Mutating a minibinder against a Rhodobacterales glutathione-dependent peroxiredoxin

The starting design was an 87-residue minibinder that laid two helices against a glutathione-dependent peroxiredoxin from Rhodobacterales. All structures and binding changes here came from computation, with nothing measured.

Target sequence: MTISVGDRLPQATFLTLGPDGPEEVTAERFFGAGRAVLIGMPGAFTGTCSSAHLPSVVAAMEQIRARGVDRVAVVTVNDPFVLDAWSRAHGAAEAGVTMLADADAAFTRAMGLVFSAPQRGLIDRSVRYAAIIDDGVVTELDVEQGRGTCDMTGGAAILAKL

Starting binder: GELEELDEEQRELYKEIEETFKKMIELYEKYEEANGGDDDDDEEEAEELYRKYLRQEQRRQRLFRKWLRNRRRRRRLEEEEEEEEES

Predicted complex (target, then binder):
């Protein structure tokens, strides 16, 4: 079953990179209270994610905060070391974007938003989506129909829903 | 014991995770340089580098998933020991 508007986010534990290595952050702790933006991407250090999707979110961060939203997270099926390095390479961490590693794809699978393309080296990855989460509940959700575009899920599209 | 074996495996996995990380980032950086060029040789080089990068990332995904499974197993073993000592 694919997640829908009105559903509560599945229980999950993400990883972030702390000073002493991987640290856990639960979906309840990050998304359970208040308004947040949740963005799923196929992976760190991949084409569209690096050239368009993440940069568009970074570019929108000032306006997102001006709309009263400080919690913006990107979720990928990567380990937290890769995700942290990717975040720094694109200025996402400096802009205040939180990178949440779904390293074993448990959250992405529970969302019903997983895909694989083994011939391209992509196993158990997230489709491209953007959601608004209010007190742990999905109140807006846009899922891209193809892997090469972020028109429905980029920074401008997110701002239009805030 | 079993905890010592897990800890040794975790140290070895962590070293491989670090090694694959360095290779992966180096490949991505070379990919970005080649991808900035526009002639046919640059495009072909960029595609080859990107495929190599993804192979390293795929290997890394397998290593980290095993490291994560071992971390969960270690936690369960510690919990079982605490329960047995309390009973």
């Amino acid at each position: 079953m694919t997640i829908s508007v009105g559903d509560r986010l599945p229980q999950a534990t993400f990883l972030t990179l702390g000073p002493d290595g991987p640290e856990e952050v639960t979906a309840e702790r990050f998304f359970g209270a208040g308004r947040a933006v949740l963005i799923g991407m196929p992976g760190a250090f991949t084409g569209t994610c690096s050239s368009a999707h993440l940069p568009s979110v970074v570019a929108a961060m000032e306006q997102i905060r001006a709309r009263g939203v400080d919690r913006v997270a990107v979720v990928t099926v990567n380990d937290p070391f890769v995700l942290d390095a990717w975040s720094r390479a694109h200025g996402a961490a400096e802009a205040g974007v939180t990178m949440l590693a779904d390293a074993d794809a448990a959250f992405t699978r529970a969302m019903g938003l997983v895909f694989s393309a083994p011939q391209r080296g992509l196993i158990d990855r997230s489709v491209r989506y953007a959601a608004i989460i209010d007190d742990g509940v999905v109140t807006e959700l846009d899922v891209e129909q193809g892997r090469g575009t972020c028109d429905m899920t980029g920074g401008a599209a997110i701002l239009a829903k805030l | 014991g079993e905890l010592e074996e897990l800890d040794e495996e975790q140290r070895e996995l962590y070293k491989e995770i670090e090694e694959t990380f360095k290779k992966m980032i180096e490949l991505y950086e070379k990919y970005e340089e080649a991808n900035g060029g526009d002639d046919d040789d640059d495009e072909e080089e960029a595609e080859e580098l990107y495929r190599k990068y993804l192979r390293q990332e795929q290997r890394r995904q397998r290593l980290f998933r095993k490291w994560l499974r071992n971390r969960r197993r270690r936690r369960r073993l510690e919990e079982e020991e605490e329960e047995e000592e309390e009973s």

The binder's first helix covered target Phe45, Phe81, Val82 and Ala85. Its second ran from target Thr46, past the charged Asp79 and Arg125, to Leu15, Pro22 and Glu24. Each variant was built on the running best, initially this design, and mutations always refer to the binder.

1. L54M+L68M changed two leucines on the second helix. Leu54 had grazed target Arg120 and Leu122, while Leu68 rested against Leu15 and Asp104. Compared with the running best, this binder showed essentially no change in predicted affinity, and the mutations were dropped. Met54 lay against target Gly121 and Leu122, and Met68 kept the leucine's partners, so flexible side chains of similar size seemed interchangeable here.

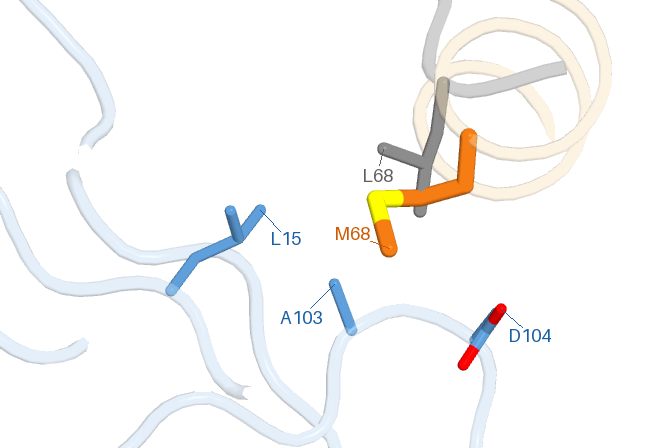
L68M beside target Leu15, Ala103 and Asp104, with the old side chain gray, the new one orange and target residues blue. Each close-up shows one of several predicted models, with close polar atoms joined by dashes; a bond that most other predictions lack is treated as absent in the text.

2. L68F put a ring in place of the leucine touching target Leu15 and Asp104. With it in place, predicted binding was weaker than for the running best, so Leu68 stayed. Phe68 additionally reached target Ala103, but binder Ile25, Tyr53 and Arg60 each lost a contact. The rigid ring may have shifted the binder in a way that methionine had not.

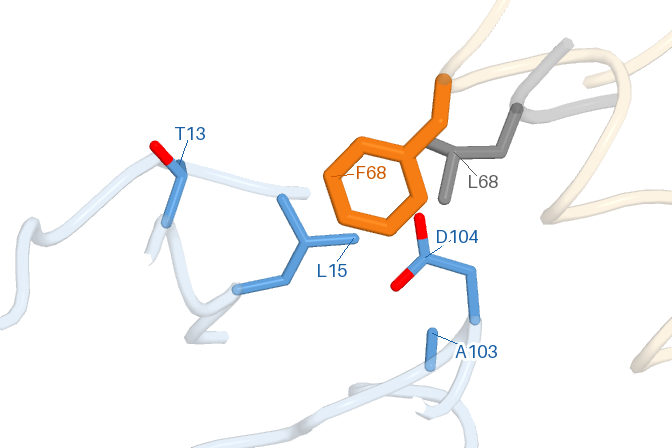
L68F with target Thr13, Leu15, Ala103 and Asp104.

3. Y50E replaced a second-helix tyrosine that leaned on target Thr46. The variant was modelled as binding about as well as the running best and was not kept. Glu50 formed a salt bridge with target Arg120, while binder Arg65 lost its bridge to Asp124. The gains and losses may have cancelled, and exposed ion pairs often add little because water solvates both charges well.

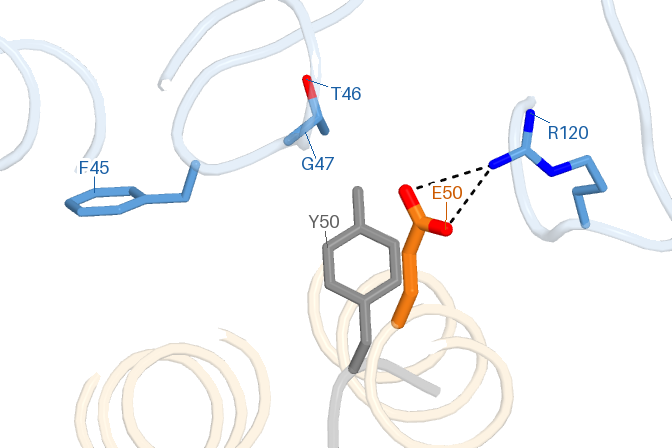
Y50E with target Phe45, Thr46, Gly47 and Arg120.

4. Y28V+R65F altered both helices. Tyr28 had covered target Phe45 and hydrogen-bonded to Ser50, while Arg65 lay against Asp104 and paired with Asp124. Affinity was estimated to be far lower than that of the running best, and the pair was discarded. The binder could not be placed reliably. Valine lacks tyrosine's reach and hydroxyl, and phenylalanine cannot pair with aspartate, so either could have been responsible.

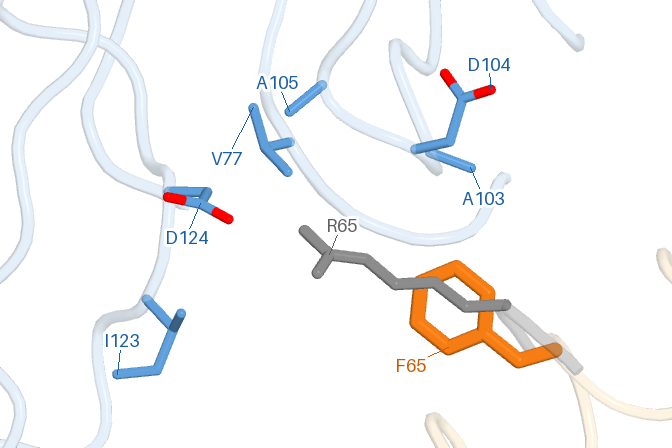
R65F with target Val77, Ala103, Asp104, Ala105, Ile123 and Asp124.

5. E57R+F64V changed the middle of the second helix. Glu57 had bonded to target Asn78 and Arg125, and Phe64 sat among Leu15, Asp79, Pro80, Phe81 and Ala103. Against the running best, the binder showed a large predicted loss of affinity, and neither mutation was kept. No dependable bound structure emerged. Arginine would face another positive charge and valine would leave much of the ring's space empty, both plausible causes.

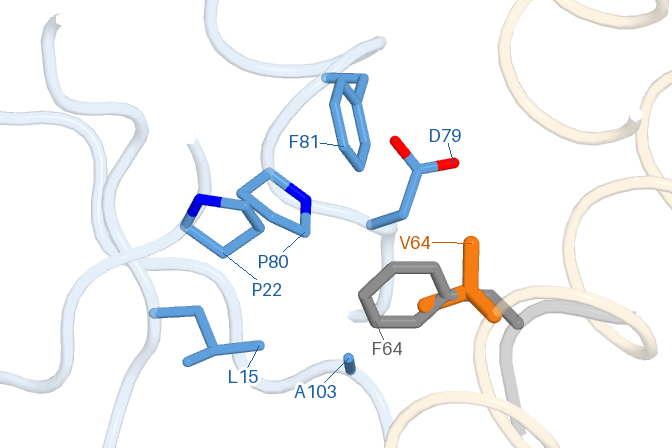
F64V with target Leu15, Pro22, Asp79, Pro80, Phe81 and Ala103.

6. Y28W+Q61E replaced the tyrosine touching target Phe45 and Ser50, and a glutamine bonded to the Ile123 backbone. With both in place, computed binding was weaker than for the running best, which was retained. Trp28 contacted target Phe45 and Thr46 without bonding to Ser50, and Glu61 only brushed Arg125. Either lost hydrogen bond could have mattered; glutamate, unlike glutamine, has no side-chain donor for a backbone carbonyl.

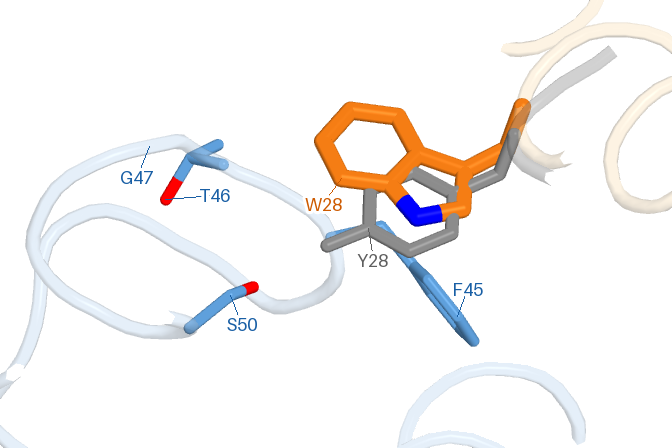
Y28W with target Phe45, Thr46, Gly47 and Ser50.

7. M24L+R60K swapped two residues that touched target Val82, with Arg60 also forming a salt bridge to Asp79. The variant was predicted to be a far weaker binder than the running best and was set aside. Its position on the target was too uncertain to read contacts from. Although both swaps look conservative, leucine branches where methionine does not, and lysine lacks arginine's flat, multi-donor head.

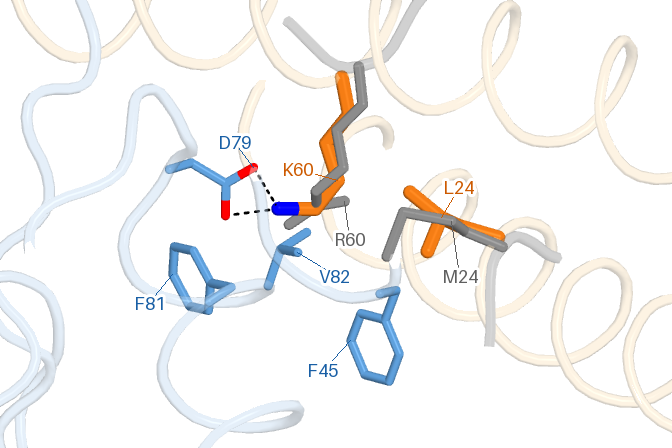
R60K and M24L with target Phe45, Asp79, Phe81 and Val82.

8. R71W replaced an arginine late in the second helix that only skimmed target Leu15 and Pro22. Affinity was estimated to be higher than that of the running best, and the mutation was carried forward. Trp71 settled against target Pro22 and Glu24, and binder Arg72 gained a salt bridge to Glu24, although Tyr14 and Phe21 lost touch with Phe81. Aromatic rings stack well on proline, so the indole probably made better use of this strand surface.

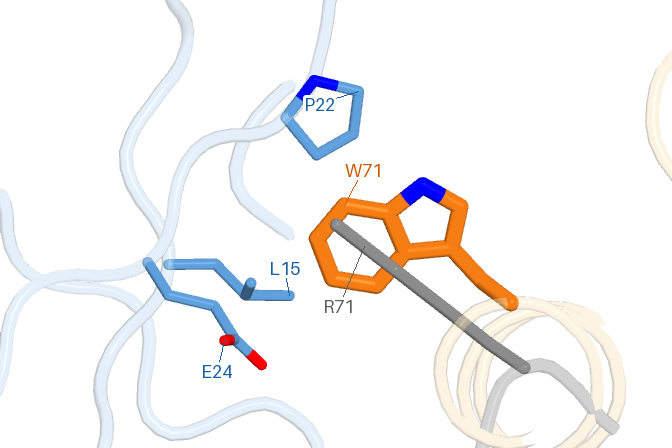
R71W with target Leu15, Pro22 and Glu24.

9. R60H changed only the arginine engaging target Asp79 and Val82. Compared with the running best, the binder showed a predicted loss of affinity, so Arg60 remained. His60 still touched both residues, but a hydrogen bond replaced the salt bridge. Histidine is mostly uncharged at neutral pH, which suggests that charge contributed here.

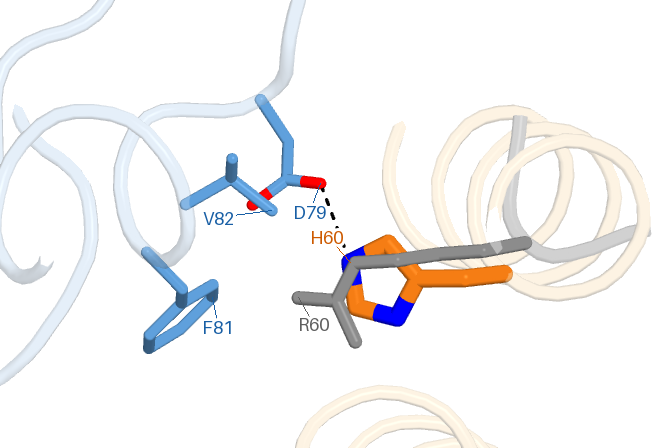
R60H with target Asp79, Phe81 and Val82.

10. L54F enlarged a leucine that by now rested against target Arg120 and Gly121. With it in place, modelled binding was weaker than for the running best, and it was dropped. Phe54 touched target Gly121 and Leu122, just as Met54 had in variant 1, so the contacts did not explain the difference. Ring bulk or stiffness was a possible cause.

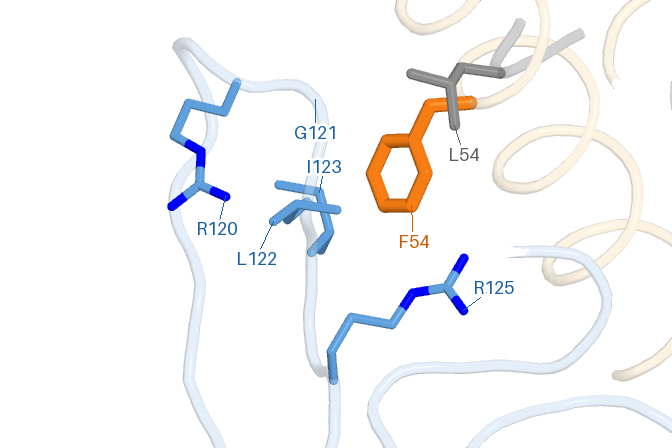
L54F with target Arg120, Gly121, Leu122, Ile123 and Arg125.

11. Y50E+Q56V replaced Tyr50, now only lightly touching target Thr46, and Gln56, which had no consistent target contact. The variant was predicted to be a stronger binder than the running best, and both mutations were kept. Glu50 hydrogen-bonded to the backbone of target Gly47, while Val56 stayed out of contact. Y50E alone had made little difference on the starting design, so the gain could have come from the new bond, an indirect effect of Val56, or both.

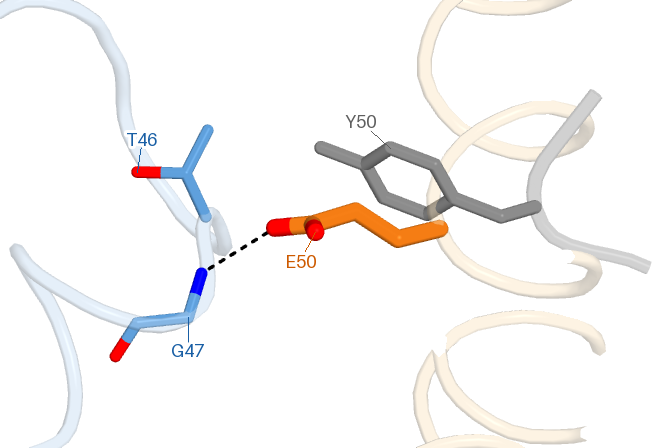
Y50E with target Thr46 and Gly47.

12. Y53I+R65K changed two second-helix residues. Tyr53 had lain against target Phe45 and bonded to the Ala44 backbone, while Arg65 touched Asp104 and bonded to the Ala103 backbone. Estimated affinity was far lower than that of the running best, and the pair was discarded. Ile53 hardly reached Phe45, and Lys65 made no lasting contact. Binder Glu57 also lost its bridge to target Arg125 and sat near the like-charged Asp79, suggesting that the shorter side chains let the helix slip.

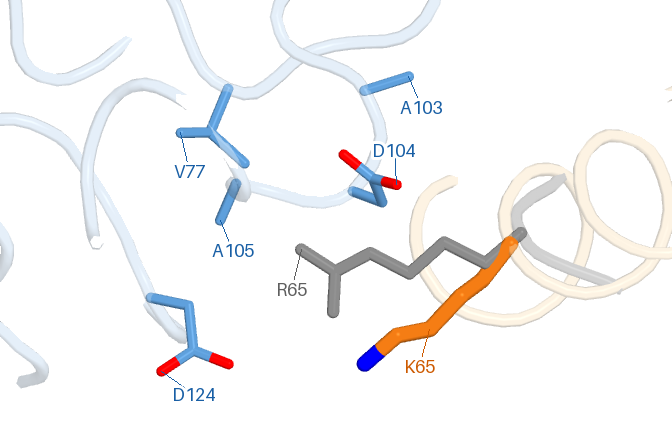
R65K with target Val77, Ala103, Asp104, Ala105 and Asp124.

13. Q58T shortened a second-helix glutamine lying against target Ile123. Relative to the running best, the binder showed no real change in computed affinity, and Gln58 stayed. Thr58 kept the Ile123 contact and added a hydrogen bond to the target's Gly121 backbone. That bond may merely have replaced one to water.

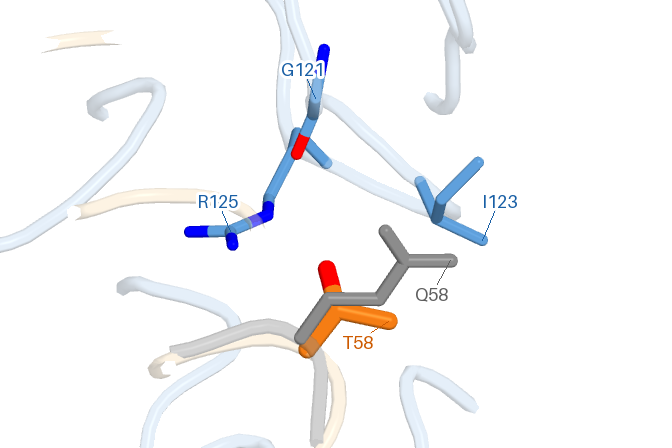
Q58T with target Gly121, Ile123 and Arg125.

14. Q58S+R60Y replaced the glutamine beside target Ile123 and the arginine engaging Asp79 and Val82. With both in place, binding was expected to be far weaker than for the running best, and neither was kept. The model gave no trustworthy placement. Losing the charge facing Asp79 would fit the R60H result, though a contribution from the small serine could not be excluded.

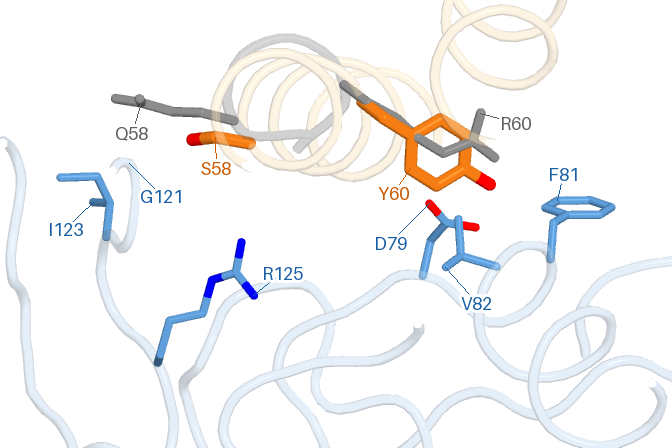
R60Y and Q58S laid onto the earlier design's pose, with target Asp79, Phe81, Val82, Gly121, Ile123 and Arg125.

15. Q58L made the residue beside target Ile123 hydrophobic. The variant was predicted to be about level with the running best in binding and was not adopted. Leu58 kept that contact, while binder Gln61 switched its backbone partner from target Val77 to Ile123. Since glutamine, threonine and leucine fared alike, polarity seemed to matter little here.

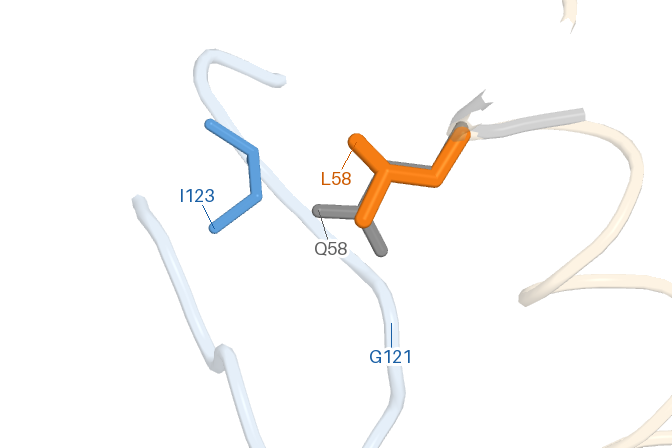
Q58L with target Gly121 and Ile123.

16. E57Q+F64H changed the glutamate bonded to target Asn78 and Arg125, and the phenylalanine nestled between Leu15 and Phe81. Affinity was estimated to be far below that of the running best, so both were dropped. Gln57 hydrogen-bonded to target Arg125 and the Ala44 backbone but could form no salt bridge. His64 touched only Asp79 and Pro80, leaving Leu15, Phe81 and Ala103. Lost charge pairing and poorer hydrophobic burial were both plausible, as in variant 5.

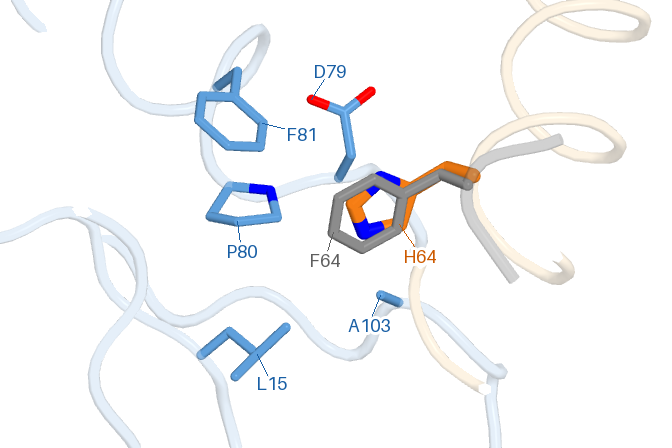
F64H with target Leu15, Asp79, Pro80, Phe81 and Ala103.

17. Y31H replaced a first-helix tyrosine that made only glancing contact with target Gly47. Compared with the running best, the binder showed practically no predicted change in affinity, and Tyr31 remained. His31 had no stable target contact, though binder Glu50 picked up a salt bridge to Arg120. Position 31 was probably too peripheral to matter much.

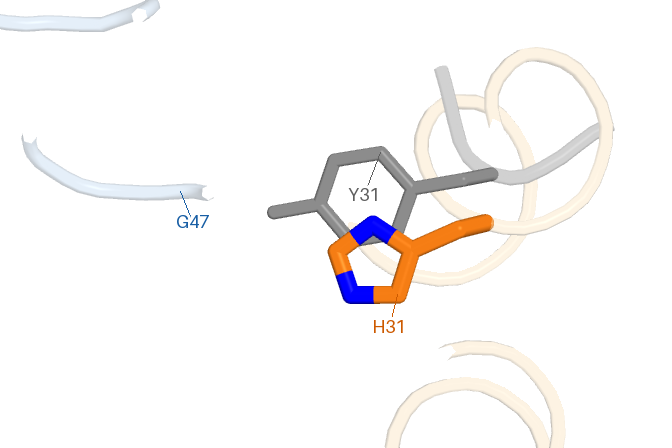
Y31H with target Gly47.

18. Y53F+Q61K changed the tyrosine touching target Phe45 and the Ala44 backbone, and the glutamine bonded to the Val77 backbone. With both in place, predicted binding was stronger than for the running best, and they were kept. Phe53 stayed against Phe45 without the hydroxyl's bond. Lys61 retained the backbone bond and also lay along Val77, despite the nearby positive charge of target Arg125, while binder Tyr28 regained its bond to Ser50. Better packing may have outweighed the repulsion, but neither mutation was tried alone.

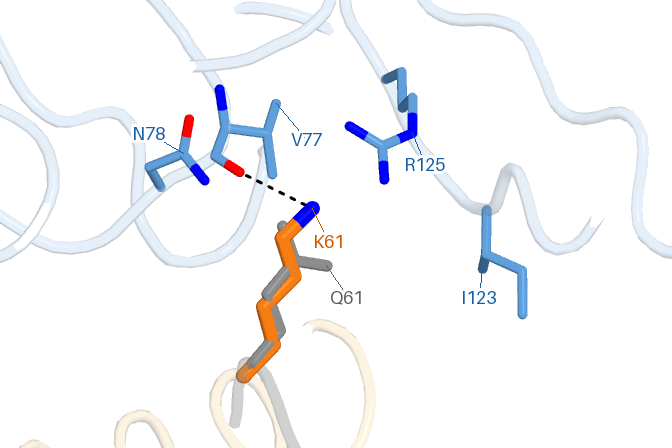
Q61K with target Val77, Asn78, Ile123 and Arg125.

The best design overall carried Y50E+Y53F+Q56V+Q61K+R71W. It was predicted to bind far more strongly than the start, with a confidently modelled interface.

Final binder: GELEELDEEQRELYKEIEETFKKMIELYEKYEEANGGDDDDDEEEAEELERKFLRVEQRRKRLFRKWLRNWRRRRRLEEEEEEEEES

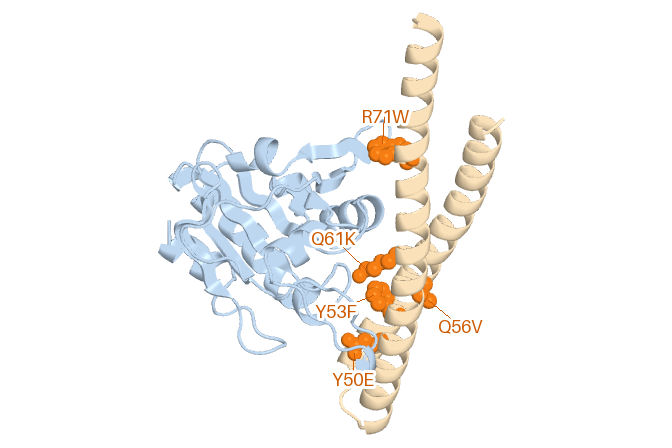
The final complex, with the target pale blue, the binder pale orange and the side chains that differ from the start as orange spheres.

For this target, the predictions favored aromatic binder residues on the hydrophobic patches: Tyr28 and Phe53 against target Phe45, Phe64 among Leu15, Pro80 and Phe81, and Trp71 on Pro22. Binder Phe21 and Ile25 added cover over target Val82, Ala85 and Phe45. The predictions also favored complementary charges, with binder Glu57 facing target Arg125 and Arg60 facing Asp79. At the backbone of the target's loops, they favored long hydrogen-bond donors, with binder Lys61 reaching Val77 and Arg65 reaching Ala103. The evidence was most direct for positions 60 and 71, since the others were changed only in pairs or not at all.

The predictions argued against phenylalanine at binder positions 54 and 68, where leucine or methionine sufficed, and against losing the arginine at 60. Less certainly, they disfavored small branched residues at 28, 53 and 64, histidine at 64, and replacing Glu57 or Arg65. Positions 31 and 58 tolerated the single mutations tried, and an extra contact alone was no guarantee of better predicted binding.